# Editing a minibinder against a 4Fe-4S dicluster domain-containing protein

The target is a 4Fe-4S dicluster domain-containing protein from Eubacteriales.

Target sequence: MSANKTHPWTILLECRQQIPCDPCTTACKTGAITMEHLTDCPTFHPEKCVGCKLCVAACPGQAIFFQVPDAGDGQATVTFPYEYLPLPVVGQEVSAVDAFGQPVCAAVVDAVEQRPAFDRTALVTLRFPAEYREQVRFLKRLTREVG

Starting binder sequence: NLERIALHLLSKAKRKFKRNGKQAYKFATREDRYIFVERILYIQGFSPEETEEIISYLRKHFQ

Predicted structure:
Amino acid sequence: MSANKTHPWTILLECRQQIPCDPCTTACKTGAITMEHLTDCPTFHPEKCVGCKLCVAACPGQAIFFQVPDAGDGQATVTFPYEYLPLPVVGQEVSAVDAFGQPVCAAVVDAVEQRPAFDRTALVTLRFPAEYREQVRFLKRLTREVG
Amino acid sequence: NLERIALHLLSKAKRKFKRNGKQAYKFATREDRYIFVERILYIQGFSPEETEEIISYLRKHFQ
Repeated sequence: MSANKTHPWTILLECRQQIPCDPCTTACKTGAITMEHLTDCPTFHPEKCVGCKLCVAACPGQAIFFQVPDAGDGQATVTFPYEYLPLPVVGQEVSAVDAFGQPVCAAVVDAVEQRPAFDRTALVTLRFPAEYREQVRFLKRLTREVG
Repeated sequence: NLERIALHLLSKAKRKFKRNGKQAYKFATREDRYIFVERILYIQGFSPEETEEIISYLRKHFQ
């Protein structure tokens, strides 16, 4: 086996649905996310990924994450969609949670991205100690309100 | 208010599915779309009871 290191980020595809679904493959403009059948879990091709995060914003199940596993200083980052208001602000300390909403660690908001290509979905990036990168997938909501 | 959250999440999932799910949109059922909401509620820390209440509300009142 050979190591393939092309960029510091990766895409995490954590979709477990067995229903017809293809928004991620359609949103990806480089063919980095593919599936053979509409009910398949998608396959990620890291050599084709340019880091645009369109797939993160497009997933209706919010099952796709952009991750920098080693962001320096013993830290990692993860990026996910955030559909609530108010948006967190860069520098804000939040409680990071796993894919089941369970508390993991303290994290700092590293970015909040709002771009037309994300079609009204804000993307939030958290920075946190890298030992938690296999767990952190979201933040504890600042409020239960929606926009 | 759980109802407002449910409607918001369903609307977001439906929009993403319609906008980007060209082939899948033809074959996905209404129930398939509720599966997306259920997953999102899990990630966002809703209890199983809250999740069931939200999904039941959507099934009863919306398509």

Every structure and binding outcome here is a computed prediction, and none has been measured.

## Round 1: G21F

Binder G21, in the loop after helix 1, only grazes target D22 and P23. Set against the parent sequence, the G21F variant is predicted to bind far more weakly. F21 finds no lasting contact with the target. Glycine allows backbone angles that other residues resist, and this turn may depend on them.

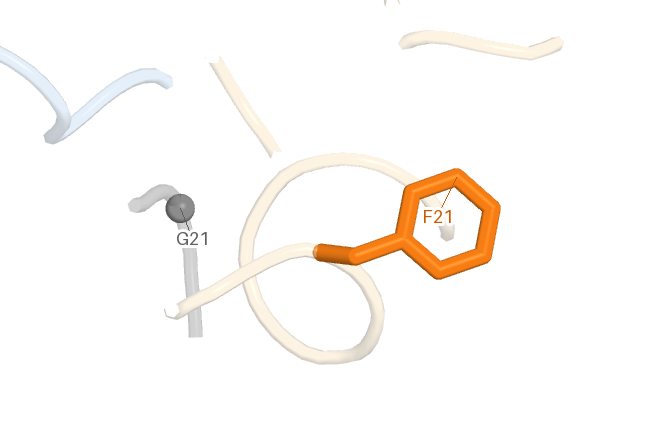
G21F, with the old binder laid onto the new pose and no target residue near enough to draw; close-ups show old side chains in gray, new ones in orange and target residues in blue. Here and below, any dashes link polar atoms that lie close in one sampled model; the text goes by what most predictions agree on, which may be fewer bonds.

## Round 2: A24S

Binder A24, on helix 2, rests against target P20, C21 and D22 and makes a backbone hydrogen bond to D22. The A24S variant loses predicted affinity. Serine adds hydrogen bonds to D22 and reaches target L38, but these may not repay the cost of pulling a hydroxyl out of water into a snug site.

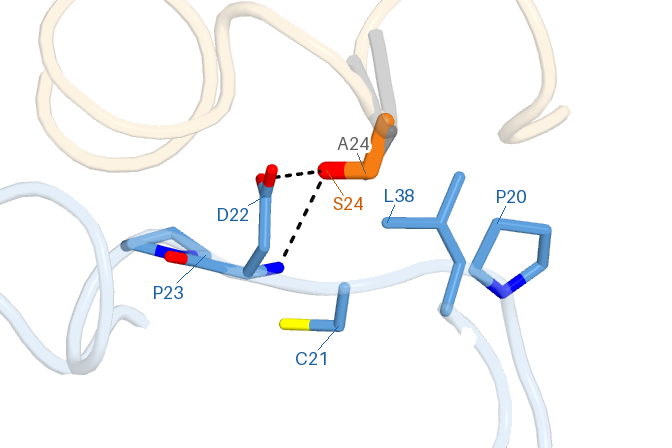
A24S with target P20, C21, D22, P23 and L38.

## Round 3: K12R

On helix 1, binder K12 forms a salt bridge with target E83 and a hydrogen bond to the backbone of target R120. The K12R variant is modelled as about equal to the parent sequence, which stays in place. Arginine keeps the salt bridge and bonds to target T121 and the D119 backbone instead of R120. Either long, positive side chain seems to serve.

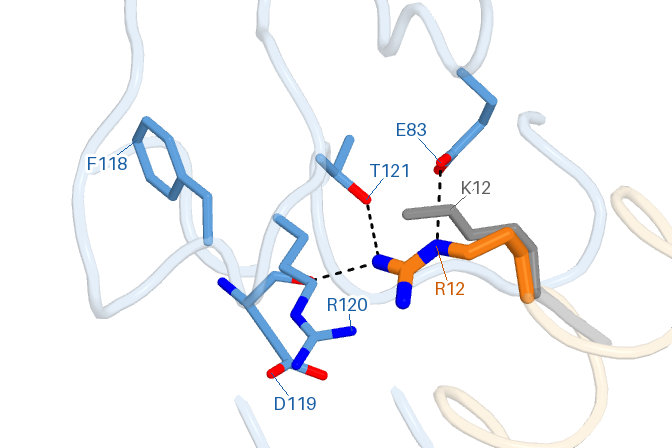
K12R with target E83 and F118 through T121.

## Round 4: L9F

Binder L9, also on helix 1, just brushes target Y84. L9F leaves predicted binding essentially unaltered and is not kept. The ring lies against target E83, Y84 and V146, but binder H8 loses its hydrogen bond to E83 and binder K16 its salt bridge there. Gains and losses may cancel.

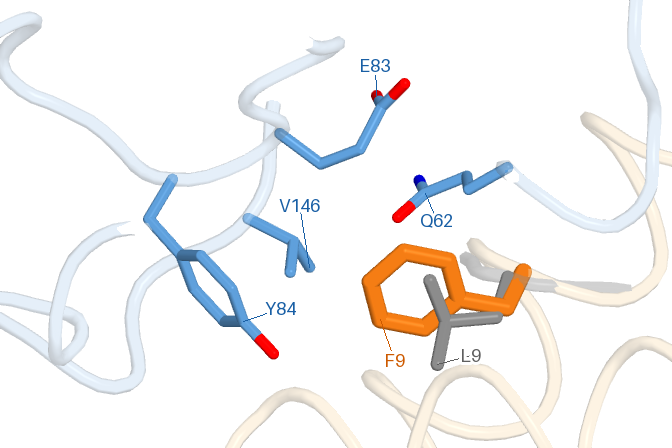
L9F with target Q62, E83, Y84 and V146.

## Round 5: D32E, F36R and Y42F

These edits lie along binder helix 3. D32 touches target I19, F36 covers target Q17, I19, C21, P60 and G61, and Y42 leans on target F100. Relative to the parent sequence, the variant is expected to bind worse.

E32 adds contact with target P20, and F42 stays on F100. R36 bonds to the P20 backbone but leaves Q17 and G61. Placing a charge on this largely nonpolar patch is a plausible cost, though the edits cannot be separated.

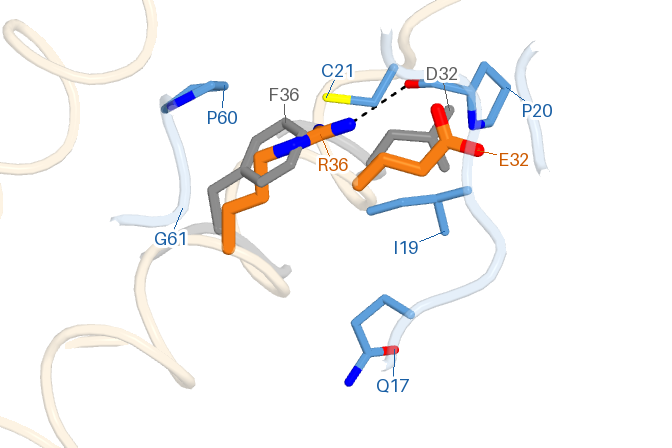
F36R and D32E with target Q17, I19, P20, C21, P60 and G61.

## Round 6: K16Y

From helix 1, binder K16 pairs with target E83, hydrogen-bonds to target T121 and the A57 backbone, and lies along A58 and P60. Here the prediction is weaker binding than the parent sequence. Tyrosine still bonds to A57 and T121 and adds the backbone of target F118, but gives up the salt bridge and P60. The lysine's charge probably matters.

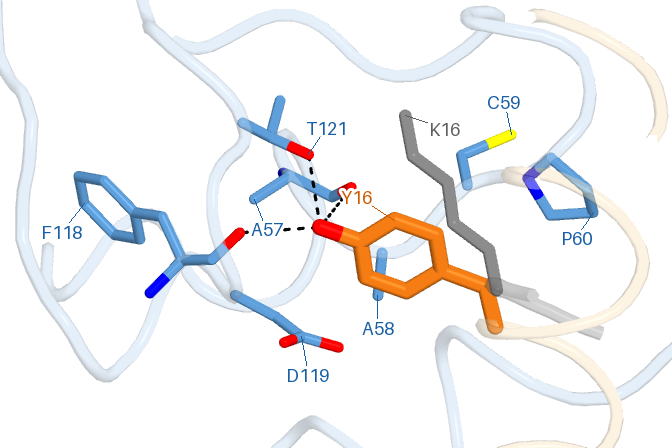
K16Y with target A57 through P60, F118, D119 and T121.

## Round 7: K16M, F36T and E50W

Binder K16 and E50, the latter on helix 4, form salt bridges with target E83 and R144 respectively, while binder F36 covers the patch around target I19 and P60. The variant suffers a large loss of predicted affinity. It has no reliably modelled pose, so its contacts are unknown. Removing two charge pairs and a ring at once may be too much.

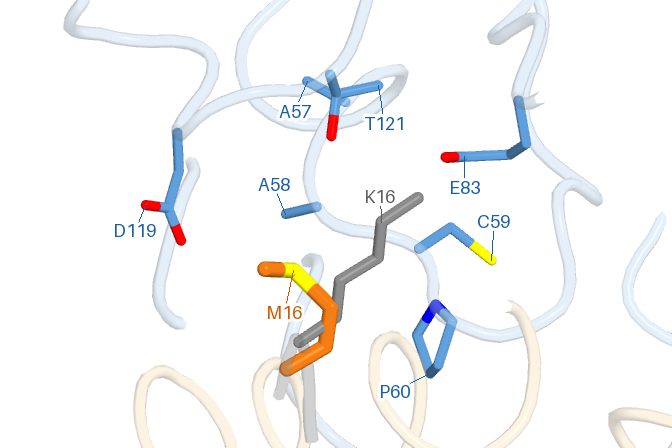
K16M with target A57 through P60, E83, D119 and T121.

## Round 8: R4K

Binder R4, early in helix 1, makes only glancing contact with target V146. In predicted binding, the R4K variant is much like the parent sequence, and it is set aside. Lysine has no consistent target partner, and a distant backbone hydrogen bond between binder Q44 and target R141 disappears. Position 4 appears peripheral.

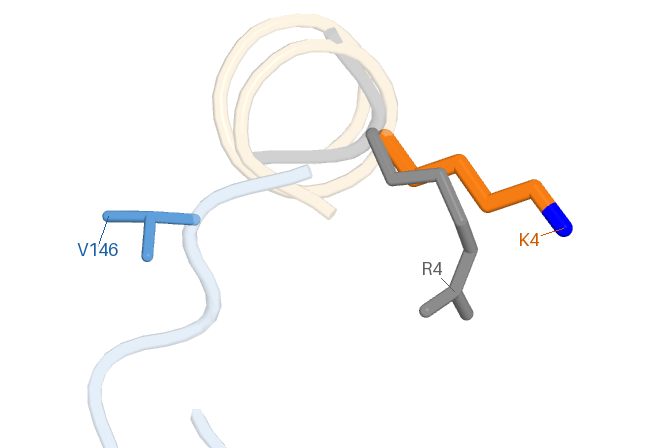
R4K with target V146.

## Round 9: A24Q

Binder A24 fits its methyl group against target P20, C21 and D22. What A24Q produces is much weaker predicted binding. The variant cannot be placed on the target with confidence. Together with A24S, this suggests a site that tolerates little extra size or polarity.

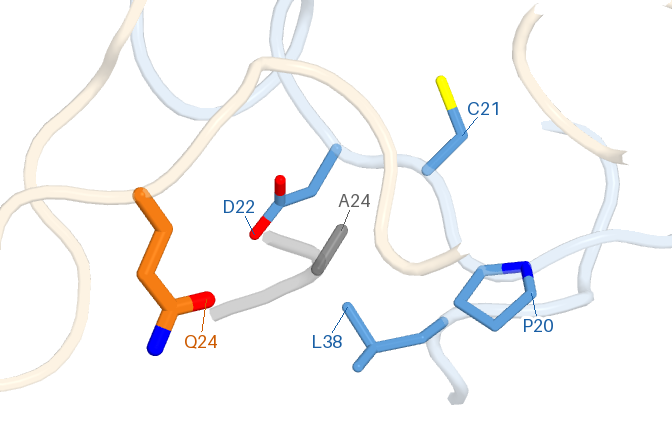
A24Q laid onto the earlier design's pose, with target P20, C21, D22 and L38.

## Round 10: G45P

Binder G45, in the loop after helix 3, skims target F100, G101 and R141. Relative to the parent sequence, G45P is computed to bind worse. Proline meets target K140, but neighbouring binder Q44 loses its backbone hydrogen bond to R141. The rigid ring may force this turn into a less suitable shape.

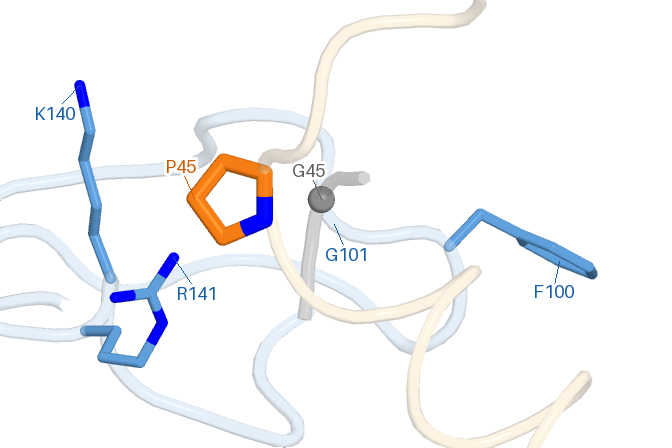
G45P with target F100, G101, K140 and R141.

## Round 11: K22Y

Binder K22, in the loop before helix 2, lies against target T26. Between the K22Y variant and the parent sequence, the variant is the weaker predicted binder. Tyrosine leaves T26 and hardly reaches target D22, and the bond from binder Q44 to target R141 is lost. A flexible, positive side chain may be a better neighbour for the acidic D22.

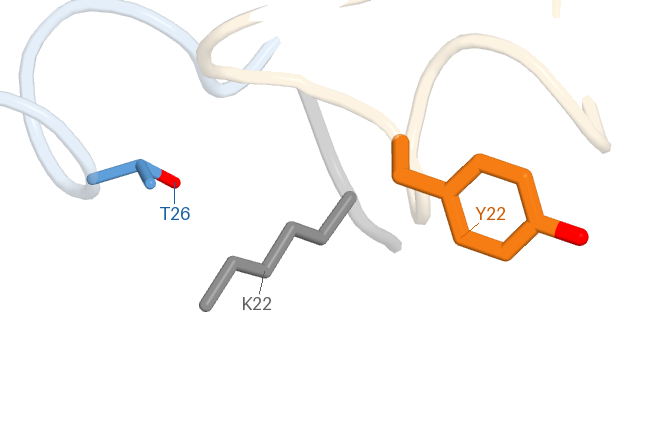
K22Y with target T26.

## Round 12: K12L, R39I and F46Y

Binder K12 pairs with target E83, and loop residue F46 rests on target R141. Binder R39, on helix 3, bonds to the backbone of target G61 and touches A63, with the like-charged target R16 nearby. Predicted affinity drops sharply for this variant.

No dependable pose emerges. Leucine and isoleucine cannot supply the polar contacts of K12 and R39, which is a likely cause, although no single edit can be blamed.

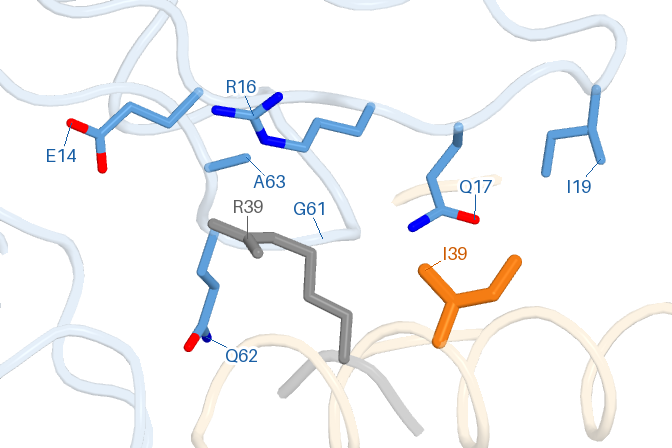
R39I with target E14, R16, Q17, I19, G61, Q62 and A63.

## Round 13: F17M, N20F and Y42R

Late in helix 1, binder F17 touches target C21 and P23, while binder N20 touches P23 and makes a backbone hydrogen bond to target T26. Binder Y42 leans on target F100. This variant is a stronger predicted binder than the parent sequence and takes its place, with all three edits.

M17 spans target P23 and P60, and F20 adds target A58 while keeping the T26 bond. R42 stays on F100 and gains a hydrogen bond between its backbone and that of target G101. Better nonpolar coverage around the prolines may help, but the credit belongs to the set.

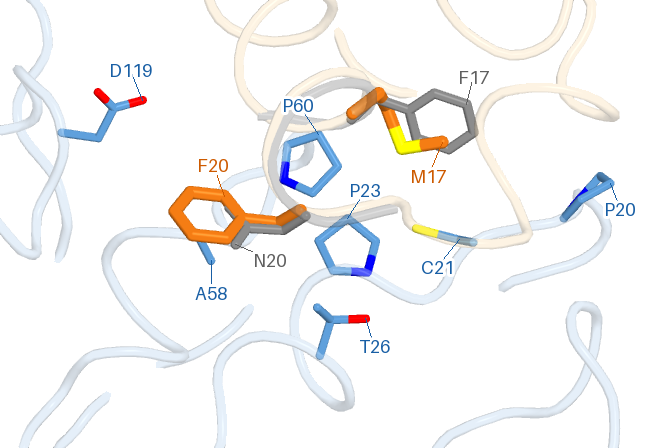
N20F and F17M with target P20, C21, P23, T26, A58, P60 and D119.

## Round 14: K22V, Q23E and A24I

In the starting design, binder K22 touches target T26, Q23 touches target L38, and A24 sits against target P20 through D22. The backbones of Q23 and A24 both bond to D22. These edits together yield far weaker predicted binding.

All three new residues make backbone bonds to D22, but elsewhere binder K16 loses target T121, I35 loses target I19, and I43 loses target F65. The bulkier I24 may shift the binder, in keeping with the earlier edits there, and E23 may repel D22. Neither effect is isolated.

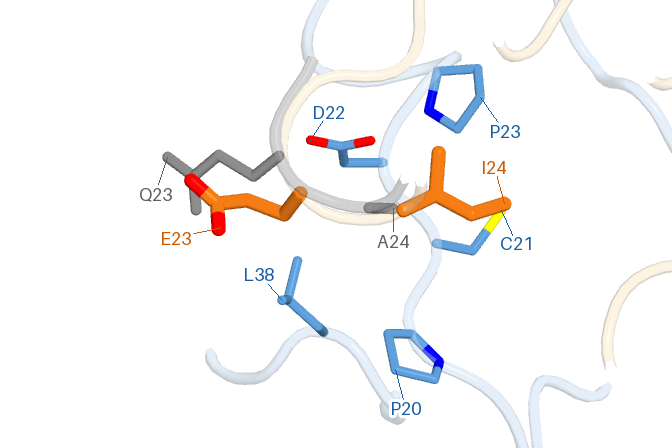
A24I and Q23E with target P20, C21, D22, P23 and L38.

## Round 15: L9V

In the current parent sequence, binder L9 sits against target Y84. The L9V variant is expected to bind better and becomes the parent sequence. Valine itself scarcely touches Y84, but binder H8 now meets that ring, and binder I43 reaches target Q62. The smaller residue may let its neighbours settle closer, which would fit the lack of benefit from the larger phenylalanine.

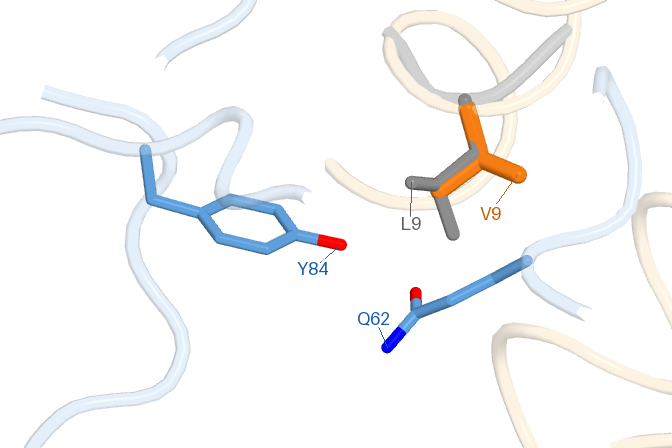
L9V with target Q62 and Y84.

## Round 16: F46Y

Binder F46 now rests on target R144. Compared side by side, the F46Y variant and the parent sequence are predicted to bind about the same, so F46 stays. Tyrosine keeps the R144 contact without finding a partner for its hydroxyl, while binder R42 and I43 lose their links to target G101 and Q62. The result hints that the other edits drove the loss in round 12.

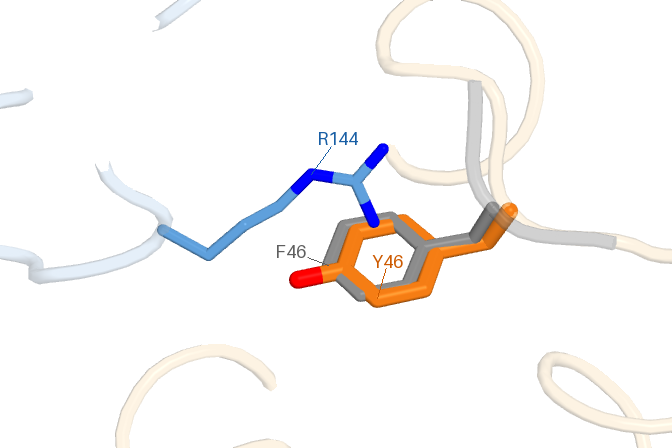
F46Y with target R144.

## Round 17: F36H

Binder F36 lies on target I19, C21, P60 and G61. The F36H variant gains predicted affinity, and the edit is kept. Histidine retains I19, P60 and G61 but leaves C21. Elsewhere, binder A24 gains target L38 and binder Q44 loses target F138.

The contacts do not clearly explain the gain. A compact ring may fit better here, and the variants carrying arginine or threonine, though confounded by other edits, lacked a ring altogether.

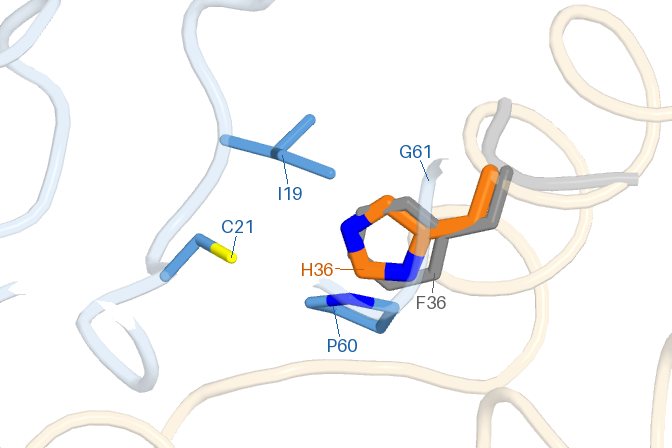
F36H with target I19, C21, P60 and G61.

## The resulting design

The best design carries L9V, F17M, N20F, F36H and Y42R. It is predicted to bind far better than the starting binder, with a confidently modelled interface.

Final sequence: NLERIALHVLSKAKRKMKRFGKQAYKFATREDRYIHVERILRIQGFSPEETEEIISYLRKHFQ

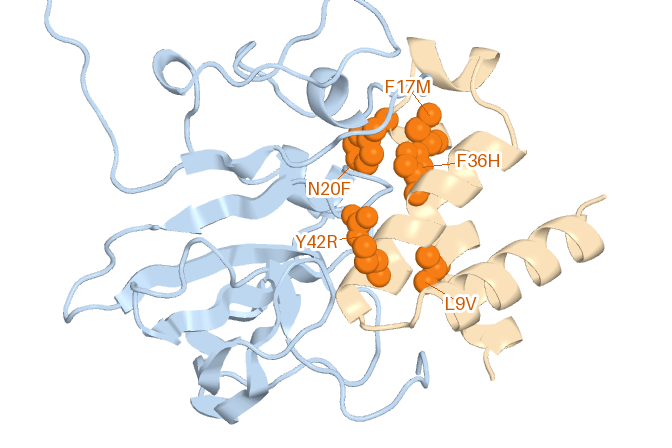
The whole final complex, with the target in pale blue, the binder in pale orange and side chains that differ from the start as orange spheres.

## What this target wants from a binder

Along binder helix 1, the predictions favor positive charges facing target E83 and D119: lysine or arginine at 12, lysine at 16, and the untested R15 and R19. They also favor a small valine at 9 beside target Y84. Nonpolar M17 and F20 cover target P23, A58 and P60, although their benefit is seen only together with R42.

At binder position 24, the predictions favor alanine, tucked against target P20 through D22. Along helix 3, they favor histidine at 36 over target I19, P60 and G61. In the final model, binder R39 pairs with target E14 and bonds to the G61 and Q62 backbone, I43 nestles among target F65, A99 and F138, and Q44 bonds to target Y84 and R141. Beyond them, binder F46 and E50 meet target R144, and tyrosine does about as well at 46.

The predictions argue against enlarging binder A24, putting bulky or rigid residues in place of G21 and G45, and trading K16 or K22 for tyrosine. Extra contacts alone are a poor guide, since several variants add them without any predicted gain.